Engineer: The target is the oxygen regulatory protein NreC from Bacillota, possibly just one domain of it: MLFDPGVTVKIVKAFNSINNEKQDKVEKDNDKLELLTAREKEVAKLIATGKSNKEICNLLFLTEGTVKNYVTRILEKLELNSRTELAVFISKGDI

The starting nanobody, numbered sequentially along its chain, is: QVQLVESGGGVVQAGGSLRLSCAASGSTIDRYNTAWYRQAPGNVRRLVAAISAVDGDTNYEDSVRGRFTISRDNAENTVSLQMNSLKPEDTAIYYCNVRRFDSRYGEVLSSWGQGTQVTVSS

Here is the predicted structure of the unmutated complex.
Amino acid sequence: MLFDPGVTVKIVKAFNSINNEKQDKVEKDNDKLELLTAREKEVAKLIATGKSNKEICNLLFLTEGTVKNYVTRILEKLELNSRTELAVFISKGDI
Amino acid sequence: QVQLVESGGGVVQAGGSLRLSCAASGSTIDRYNTAWYRQAPGNVRRLVAAISAVDGDTNYEDSVRGRFTISRDNAENTVSLQMNSLKPEDTAIYYCNVRRFDSRYGEVLSSWGQGTQVTVSS
Repeated sequence: MLFDPGVTVKIVKAFNSINNEKQDKVEKDNDKLELLTAREKEVAKLIATGKSNKEICNLLFLTEGTVKNYVTRILEKLELNSRTELAVFISKGDI
Repeated sequence: QVQLVESGGGVVQAGGSLRLSCAASGSTIDRYNTAWYRQAPGNVRRLVAAISAVDGDTNYEDSVRGRFTISRDNAENTVSLQMNSLKPEDTAIYYCNVRRFDSRYGEVLSSWGQGTQVTVSS
């Protein structure tokens, strides 16, 4: 590595830019989670722990149709394409 | 462990009203999704009404919608079922049930009361 002061400044700026992009993505994912209602967060957490729709129905006193609608709305709000992606997303999140 | 005691049952004429109460002890009721079930003679227990722990949303079986109201009082640690316009078909033992998911152990926690009889005479 060269010890030219100009190169050192460029390297520091590049590292700061990369960190800011990672922080911005985390903030955007957290912003999406705040689009969820309390009930939607509850359903999402249960999916992340491996509960089936039937188990969720029994726990929350809901119909299977209602739970399916929650899953669809959660996926739409979080811009996810599958139950598996949802489970992974929530496992990394703070809910 | 949460323990539940139902009260408020009795005999009432058709068209009358009763208010059932489910008193919790050993834990706070607002941690649980709570439901009233009923069991008519010779039948299985069926869901009547439920209230959500997280947001207080309610749902009702179709035959009681508009006549029954479930509510939660966190200060009294109770869930109530106001039953108006009672019909002979509402005659049953009414049970309170609570459910909560314990994420630490991946378990569903559930508790039942012993039930309270409601009898609606014509």

Analyst: Every structure and change in binding here is a computed prediction, unconfirmed by measurement.

Engineer: Consider N33E, R99Y and F101L in the binder. Asn33 in CDR1 rests on the target's Phe61. In CDR3, Arg99 hydrogen-bonds to the backbone of target Asn58 and lies against Asn58, Leu59 and Phe61, while Phe101 contacts Leu46, Thr49, Lys51 and Leu59. Does this mutant raise, lower or preserve binding?

Analyst: It lowers predicted binding sharply, and no reliable pose emerges. Tyrosine may be unable to reproduce arginine's backbone bond, but any of the three replacements could be responsible. The starting design remains our reference.

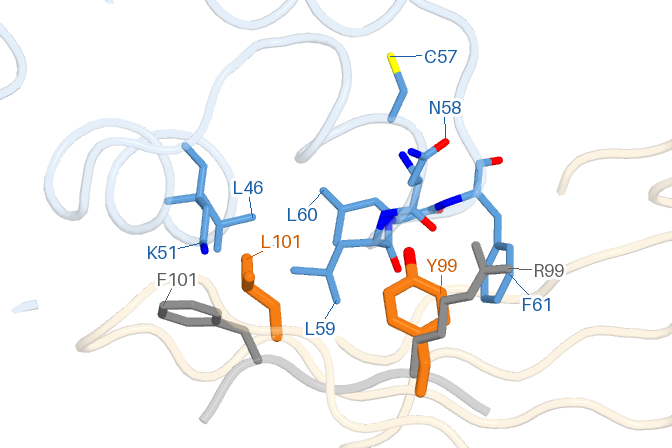
R99Y and F101L overlaid on the earlier pose near target Leu46, Lys51, Asn58, Leu59 and Phe61, with old side chains gray, new ones orange and target residues blue. These views use one predicted model apiece and draw its polar contacts as dashes; the discussion ignores those that don't recur across predictions.

Engineer: Would swapping the reference for T34Y, N97Y and R99Y improve our hit? Thr34 in CDR1 and Asn97 in CDR3 only graze the target's Phe61, and Arg99 bonds to its Asn58.

Analyst: No, it is a predicted setback, with no dependable placement on the target. Three tyrosines could crowd the space around Phe61, and the arginine is missing again.

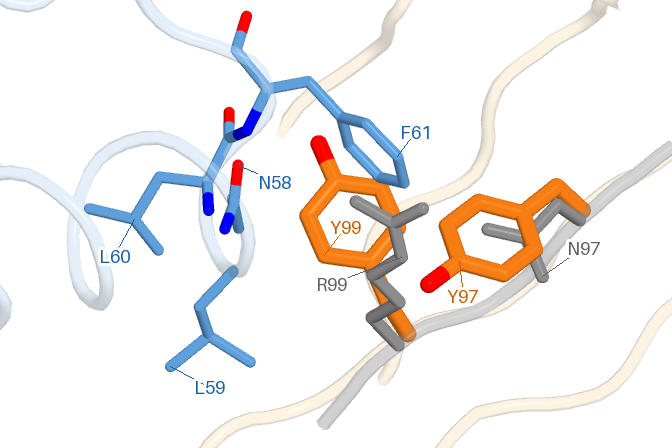
R99Y and N97Y overlaid on the earlier pose beside target Asn58, Leu59 and Phe61.

Engineer: Does R99T alone lose or gain affinity? It replaces the arginine lying along target Asn58, Leu59 and Phe61.

Analyst: It is predicted to lose affinity, and the pose becomes uncertain. Threonine can donate a hydrogen bond, but it is uncharged and probably too short to reach the Asn58 backbone.

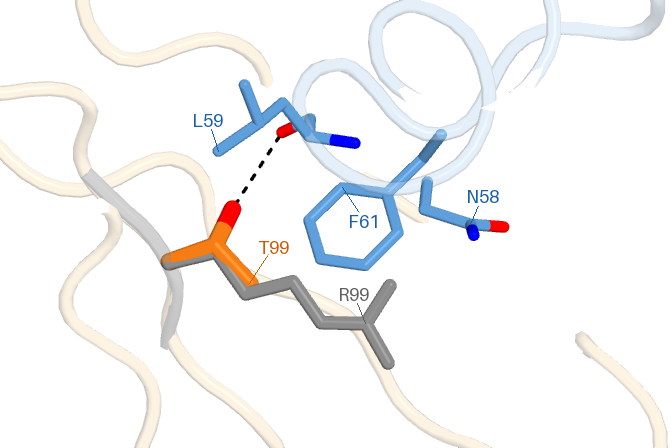
R99T with target Asn58, Leu59 and Phe61.

Engineer: Take V54L, N59Q and R100Y. In CDR2, Val54 sits against target Ala38, Arg39 and Glu42, and the binder's Asn59 hydrogen-bonds to the Phe61 backbone. Arg100 in CDR3 brushes target Leu59. What happens to binding?

Analyst: Modelled binding falls, without a trustworthy pose. Leucine and glutamine each add a carbon, which might upset a close fit, though their effects can't be separated from the tyrosine's.

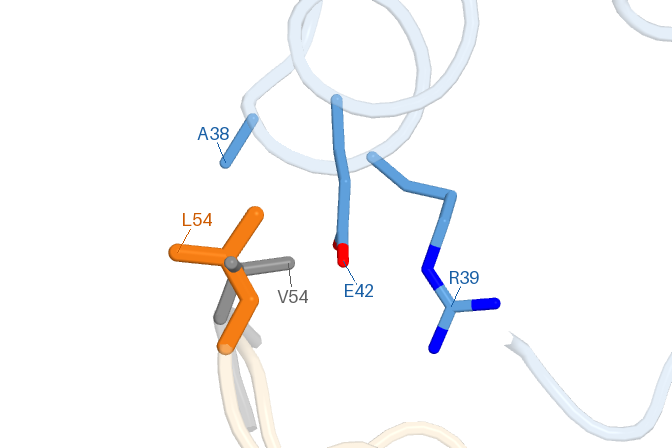
V54L with target Ala38, Arg39 and Glu42.

Engineer: Would R99K improve on the reference? Again it replaces the arginine bonded to the backbone of target Asn58.

Analyst: Yes, it is a predicted improvement and becomes the reference. Lys99 keeps that bond and the contact with Phe61, while no longer packing against Asn58 and Leu59. It preserves a long, positively charged donor, and its smaller tip may fit more easily.

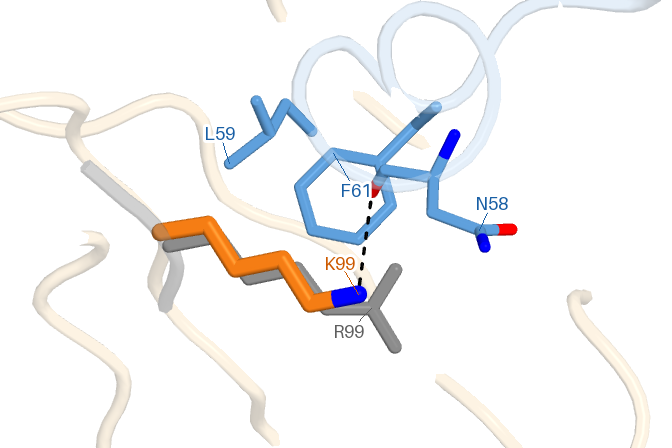
R99K with target Asn58, Leu59 and Phe61.

Engineer: With Lys99 in place, does affinity rise or fall with T34I, A35L and V54L? In CDR1, Thr34 skims the target's Phe61 and Ala35 sits against it. Val54 meets Ala38, Arg39 and Glu42.

Analyst: Predicted affinity falls steeply, and no convincing complex forms. All three replacements add bulk. Leucine at 35 might take up room that Phe61 needs, but that replacement isn't isolated.

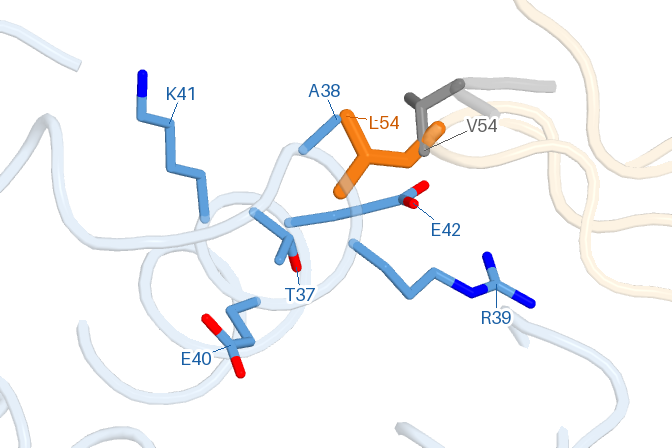
V54L overlaid on the earlier pose near target Ala38, Arg39 and Glu42.

Engineer: Consider D55S, N97M and F101L. Asp55 in CDR2 hardly reaches target Arg39. In this reference, Asn97 lies against Phe61, and Phe101 contacts Leu46, Thr49 and Lys51. Is binding raised, lowered or preserved?

Analyst: It is raised in the prediction, so all three carry forward. Ser55 touches target Ala38 and hydrogen-bonds to Glu42, Met97 lies against Phe61, and Leu101 meets Lys51 and Leu59.

Nearby, the binder's Asn33 trades its bonds to Arg39 and Glu42 for one to the Leu59 backbone, Ser52 switches from Arg39 to Glu42, and Asp57 gains contact with Arg39. Serine plausibly suits Glu42 better than a like-charged aspartate, and methionine offers Phe61 a flexible, nonpolar surface, but the credit belongs to the set.

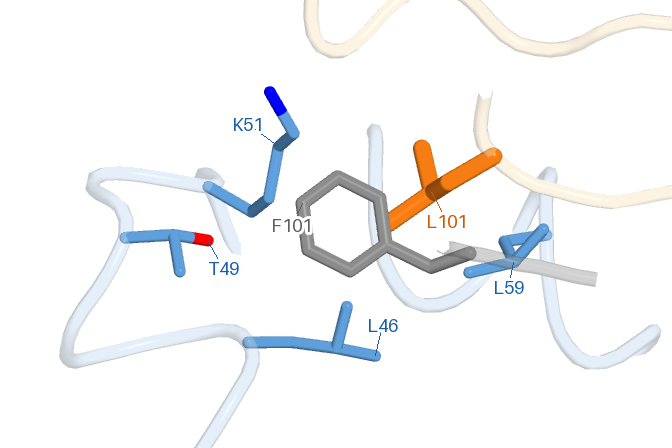
F101L with target Leu46, Thr49, Lys51 and Leu59.

Engineer: Would S55N, N59Y and G106L make a better hit? Ser55 contacts target Ala38 and Glu42, the binder's Asn59 bonds to the Phe61 backbone and touches Leu62, and Gly106 in CDR3 grazes Lys51.

Analyst: No, the prediction is a large setback with no credible pose. Two hydrogen-bonding residues grow, and losing glycine may restrict the loop's shape. Any of these could contribute.

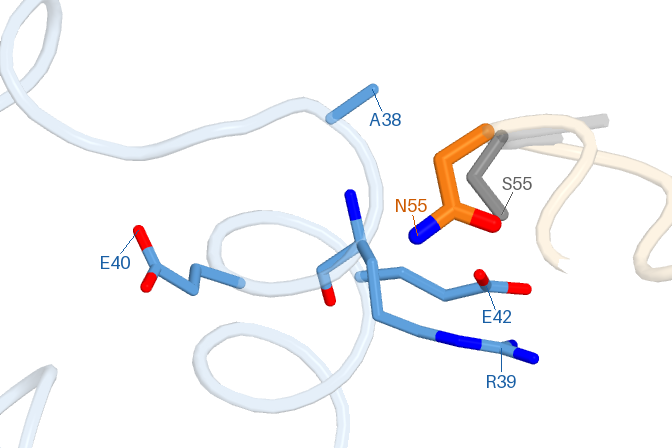
S55N overlaid on the earlier pose near target Ala38, Arg39 and Glu42.

Engineer: Do N59I, K99D and L101W lose or gain affinity? The binder's Asn59 holds the Phe61 backbone. Lys99 now bonds to both the backbone and side chain of target Asn58 and touches Phe61, while Leu101 meets Lys51 and Leu59.

Analyst: They lose a great deal of predicted affinity, and the nanobody docks differently. Ile59 touches target Glu64, Asp99 hydrogen-bonds to Thr63 and Thr66, and Trp101 lies against Asn69, Tyr70 and Arg73. Neither isoleucine nor aspartate offers the side-chain donor it replaces, which may explain the move. The new contacts don't compensate.

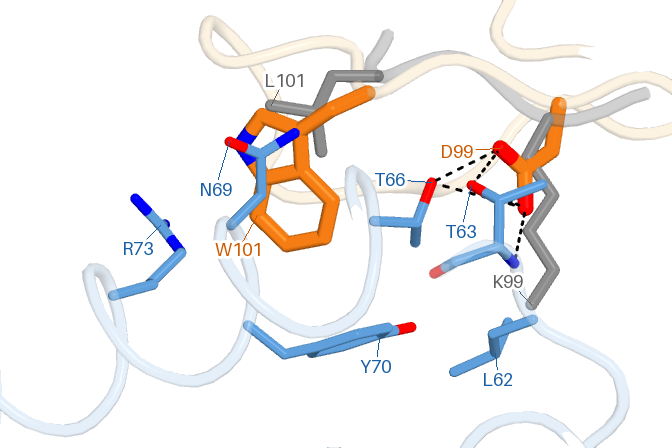
K99D and L101W with the old binder overlaid on the new pose, near target Thr63, Thr66, Asn69, Tyr70 and Arg73.

Engineer: Consider S52V, V54I and S55G, all in CDR2. Both serines hydrogen-bond to the target's Glu42, Val54 rests on it, and Ser55 also touches Ala38. Which way does binding go?

Analyst: Far down in the model, with no settled pose. Both hydroxyls serving Glu42 disappear, which probably leaves its carboxylate poorly partnered, although Ile54 may also matter.

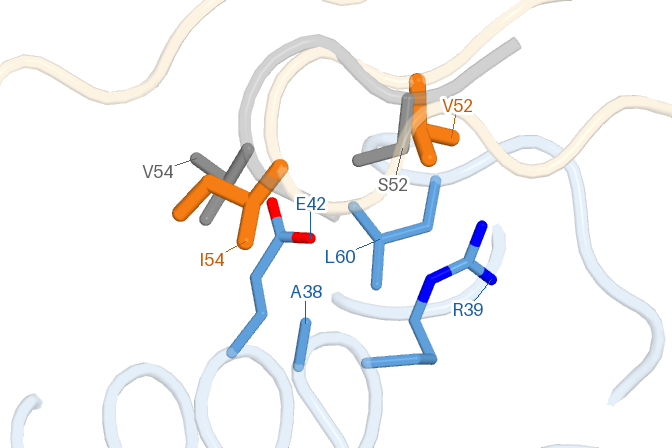
S52V and V54I with target Ala38, Arg39, Glu42 and Leu60.

Engineer: Would N59Y by itself improve the reference? That asparagine bonds to the backbone of target Phe61 and touches Leu62.

Analyst: No, it is a major predicted setback, and the docking becomes unreliable. A compact amide seems to have the right reach for that backbone, whereas tyrosine puts its donor beyond a bulky ring. The mutants carrying glutamine or isoleucine here also fare worse, though they have other replacements.

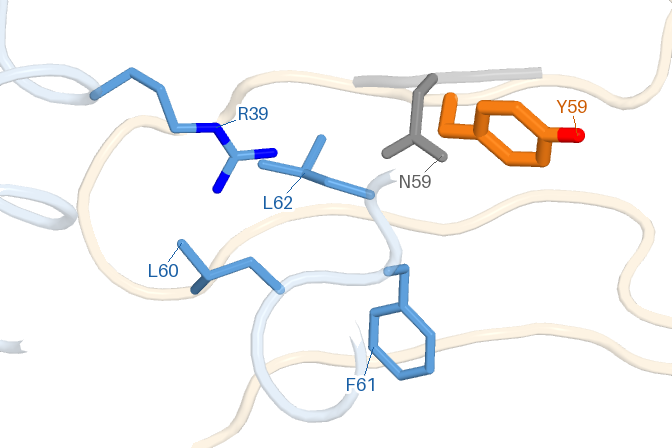
N59Y with target Arg39, Leu60, Phe61 and Leu62.

Engineer: What does K99M do to affinity? The lysine hydrogen-bonds to target Asn58 and lies along Phe61.

Analyst: Computed affinity drops heavily, with no reliable pose. Methionine is similar in length and flexibility but lacks the charged donor. That suggests nonpolar contact with Phe61 is not enough at this position.

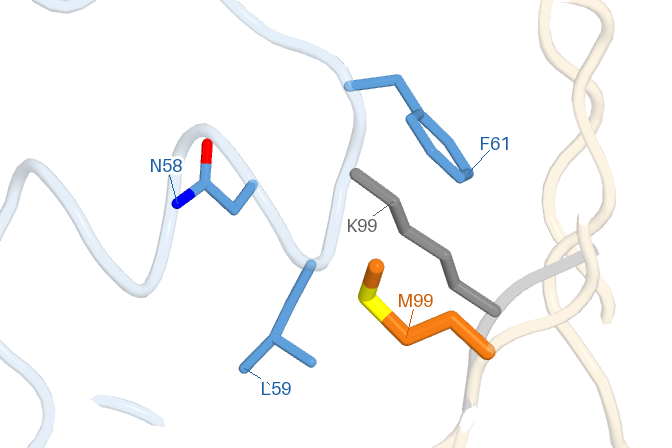
K99M with target Asn58, Leu59 and Phe61.

Engineer: Consider R100L, where the arginine only brushes the target's Leu59. Does it raise, lower or preserve binding?

Analyst: It lowers predicted binding greatly and leaves the pose unresolved. So faint a contact doesn't explain the loss. Arg100 might support the shape of CDR3 or supply useful charge.

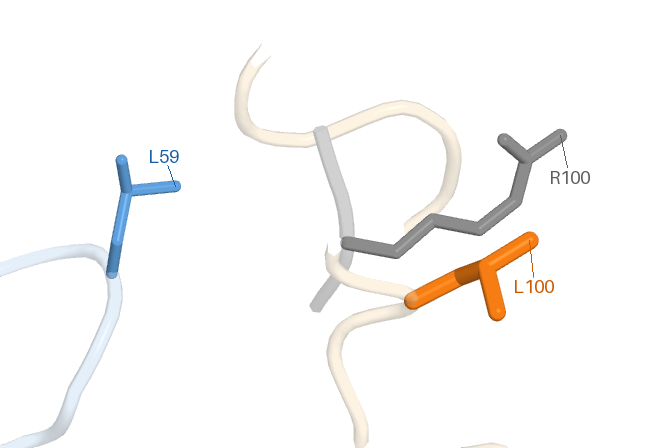
R100L with target Leu59.

Engineer: Would R100Y, L101F and V108A be an improvement? In CDR3, Arg100 grazes target Leu59, Val108 packs against it, and Leu101 contacts both Leu59 and Lys51.

Analyst: No, they are modelled as much worse. Tyr100 still grazes Leu59 and Phe101 keeps both partners, but Ala108 scarcely reaches Leu59. Thinner nonpolar cover may contribute, as may losing Arg100, but these modest contact changes don't fully account for the drop.

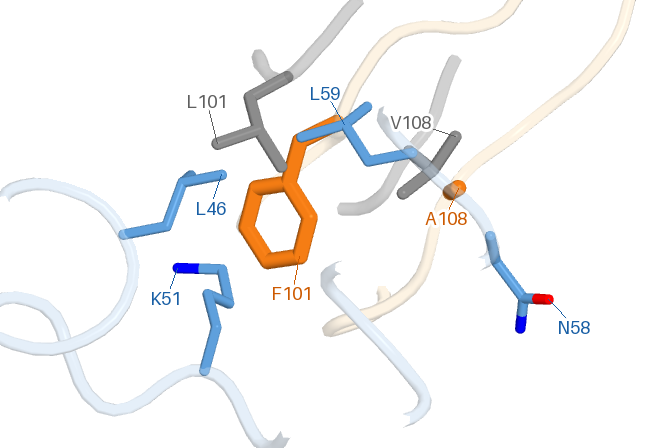
L101F and V108A with target Leu46, Lys51, Asn58 and Leu59.

Engineer: Is affinity lost or gained with S52K, S55N and K99F? The serines bond to target Glu42, and the lysine to Asn58.

Analyst: Much is lost in the prediction, and no dependable pose appears. Lysine at 52 could in principle pair with Glu42 but may be too long. Phenylalanine at 99 has no side-chain donor, like methionine, so the CDR2 replacements can't be judged separately.

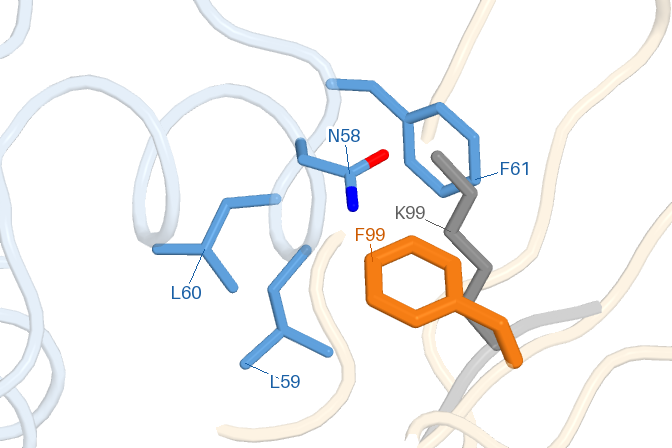
K99F overlaid on the earlier pose beside target Asn58, Leu59 and Phe61.

Engineer: Consider D57A in CDR2. The aspartate lies against the target's Arg39 and forms a salt bridge with it. What happens to binding?

Analyst: Predicted binding rises, making this mutant the reference. Ala57 keeps the contact with Arg39 without the salt bridge. The contacts alone don't explain the gain. Perhaps the ion pair does not repay the cost of stripping water from the aspartate.

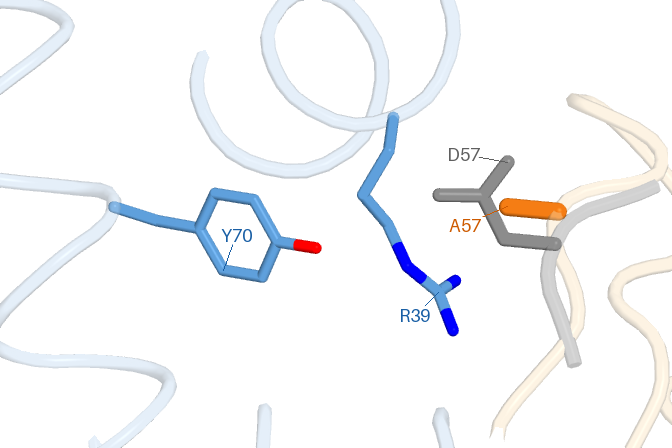
D57A with target Arg39 and Tyr70.

Engineer: Would A35P, R100K and L101T improve on that? Ala35 sits against target Phe61, Arg100 skims Leu59, and Leu101 meets Lys51 and Leu59.

Analyst: No, they are a large predicted setback, without a convincing pose. Proline could distort the strand beneath Phe61, and threonine offers less nonpolar surface than leucine. Lys100 keeps the charge, but its own effect is unknown.

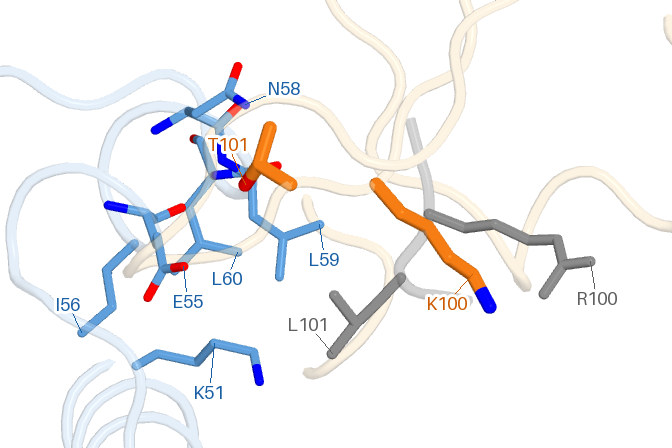
L101T and R100K overlaid on the earlier pose near target Lys51, Asn58 and Leu59.

Engineer: Which design is best overall?

Analyst: The one carrying D55S, D57A, N97M, R99K and F101L. It is predicted to bind far better than the start, with moderate confidence in its interface: QVQLVESGGGVVQAGGSLRLSCAASGSTIDRYNTAWYRQAPGNVRRLVAAISAVSGATNYEDSVRGRFTISRDNAENTVSLQMNSLKPEDTAIYYCMVKRLDSRYGEVLSSWGQGTQVTVSS

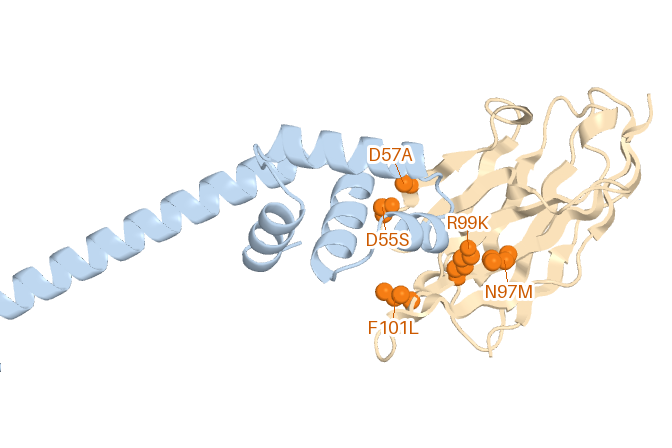
The final complex, with the target pale blue, the binder pale orange and side chains that differ from the start as orange spheres.

Engineer: So what does this target want from a binder?

Analyst: The predictions favor a close, largely nonpolar cradle for the target's Phe61, which sits in a loop. The binder builds it from Asn33, Ala35, Ala50, Met97 and framework residues Tyr37 and Leu47, with hydrogen-bond donors around the edge. Position 99 needs a long, positive donor for target Asn58, with lysine preferred to arginine. At binder position 59, asparagine is favored, bonding to the Phe61 backbone and, in the final model, to Arg39.

On the target's neighbouring helix, the best design offers Glu42 small hydroxyls at 52 and 55 with Val54 alongside, and Arg39 is better served by alanine than aspartate at 57. Leu101 and Val108 cover the target's Leu59, and Arg100 is worth keeping despite its faint contact.

The predictions disfavor uncharged or acidic residues at 99, tyrosine at 59 and leucine at 100. On the weaker evidence of combined replacements, they also argue against extra bulk at 35 or 54 and against stripping the hydroxyls that face Glu42.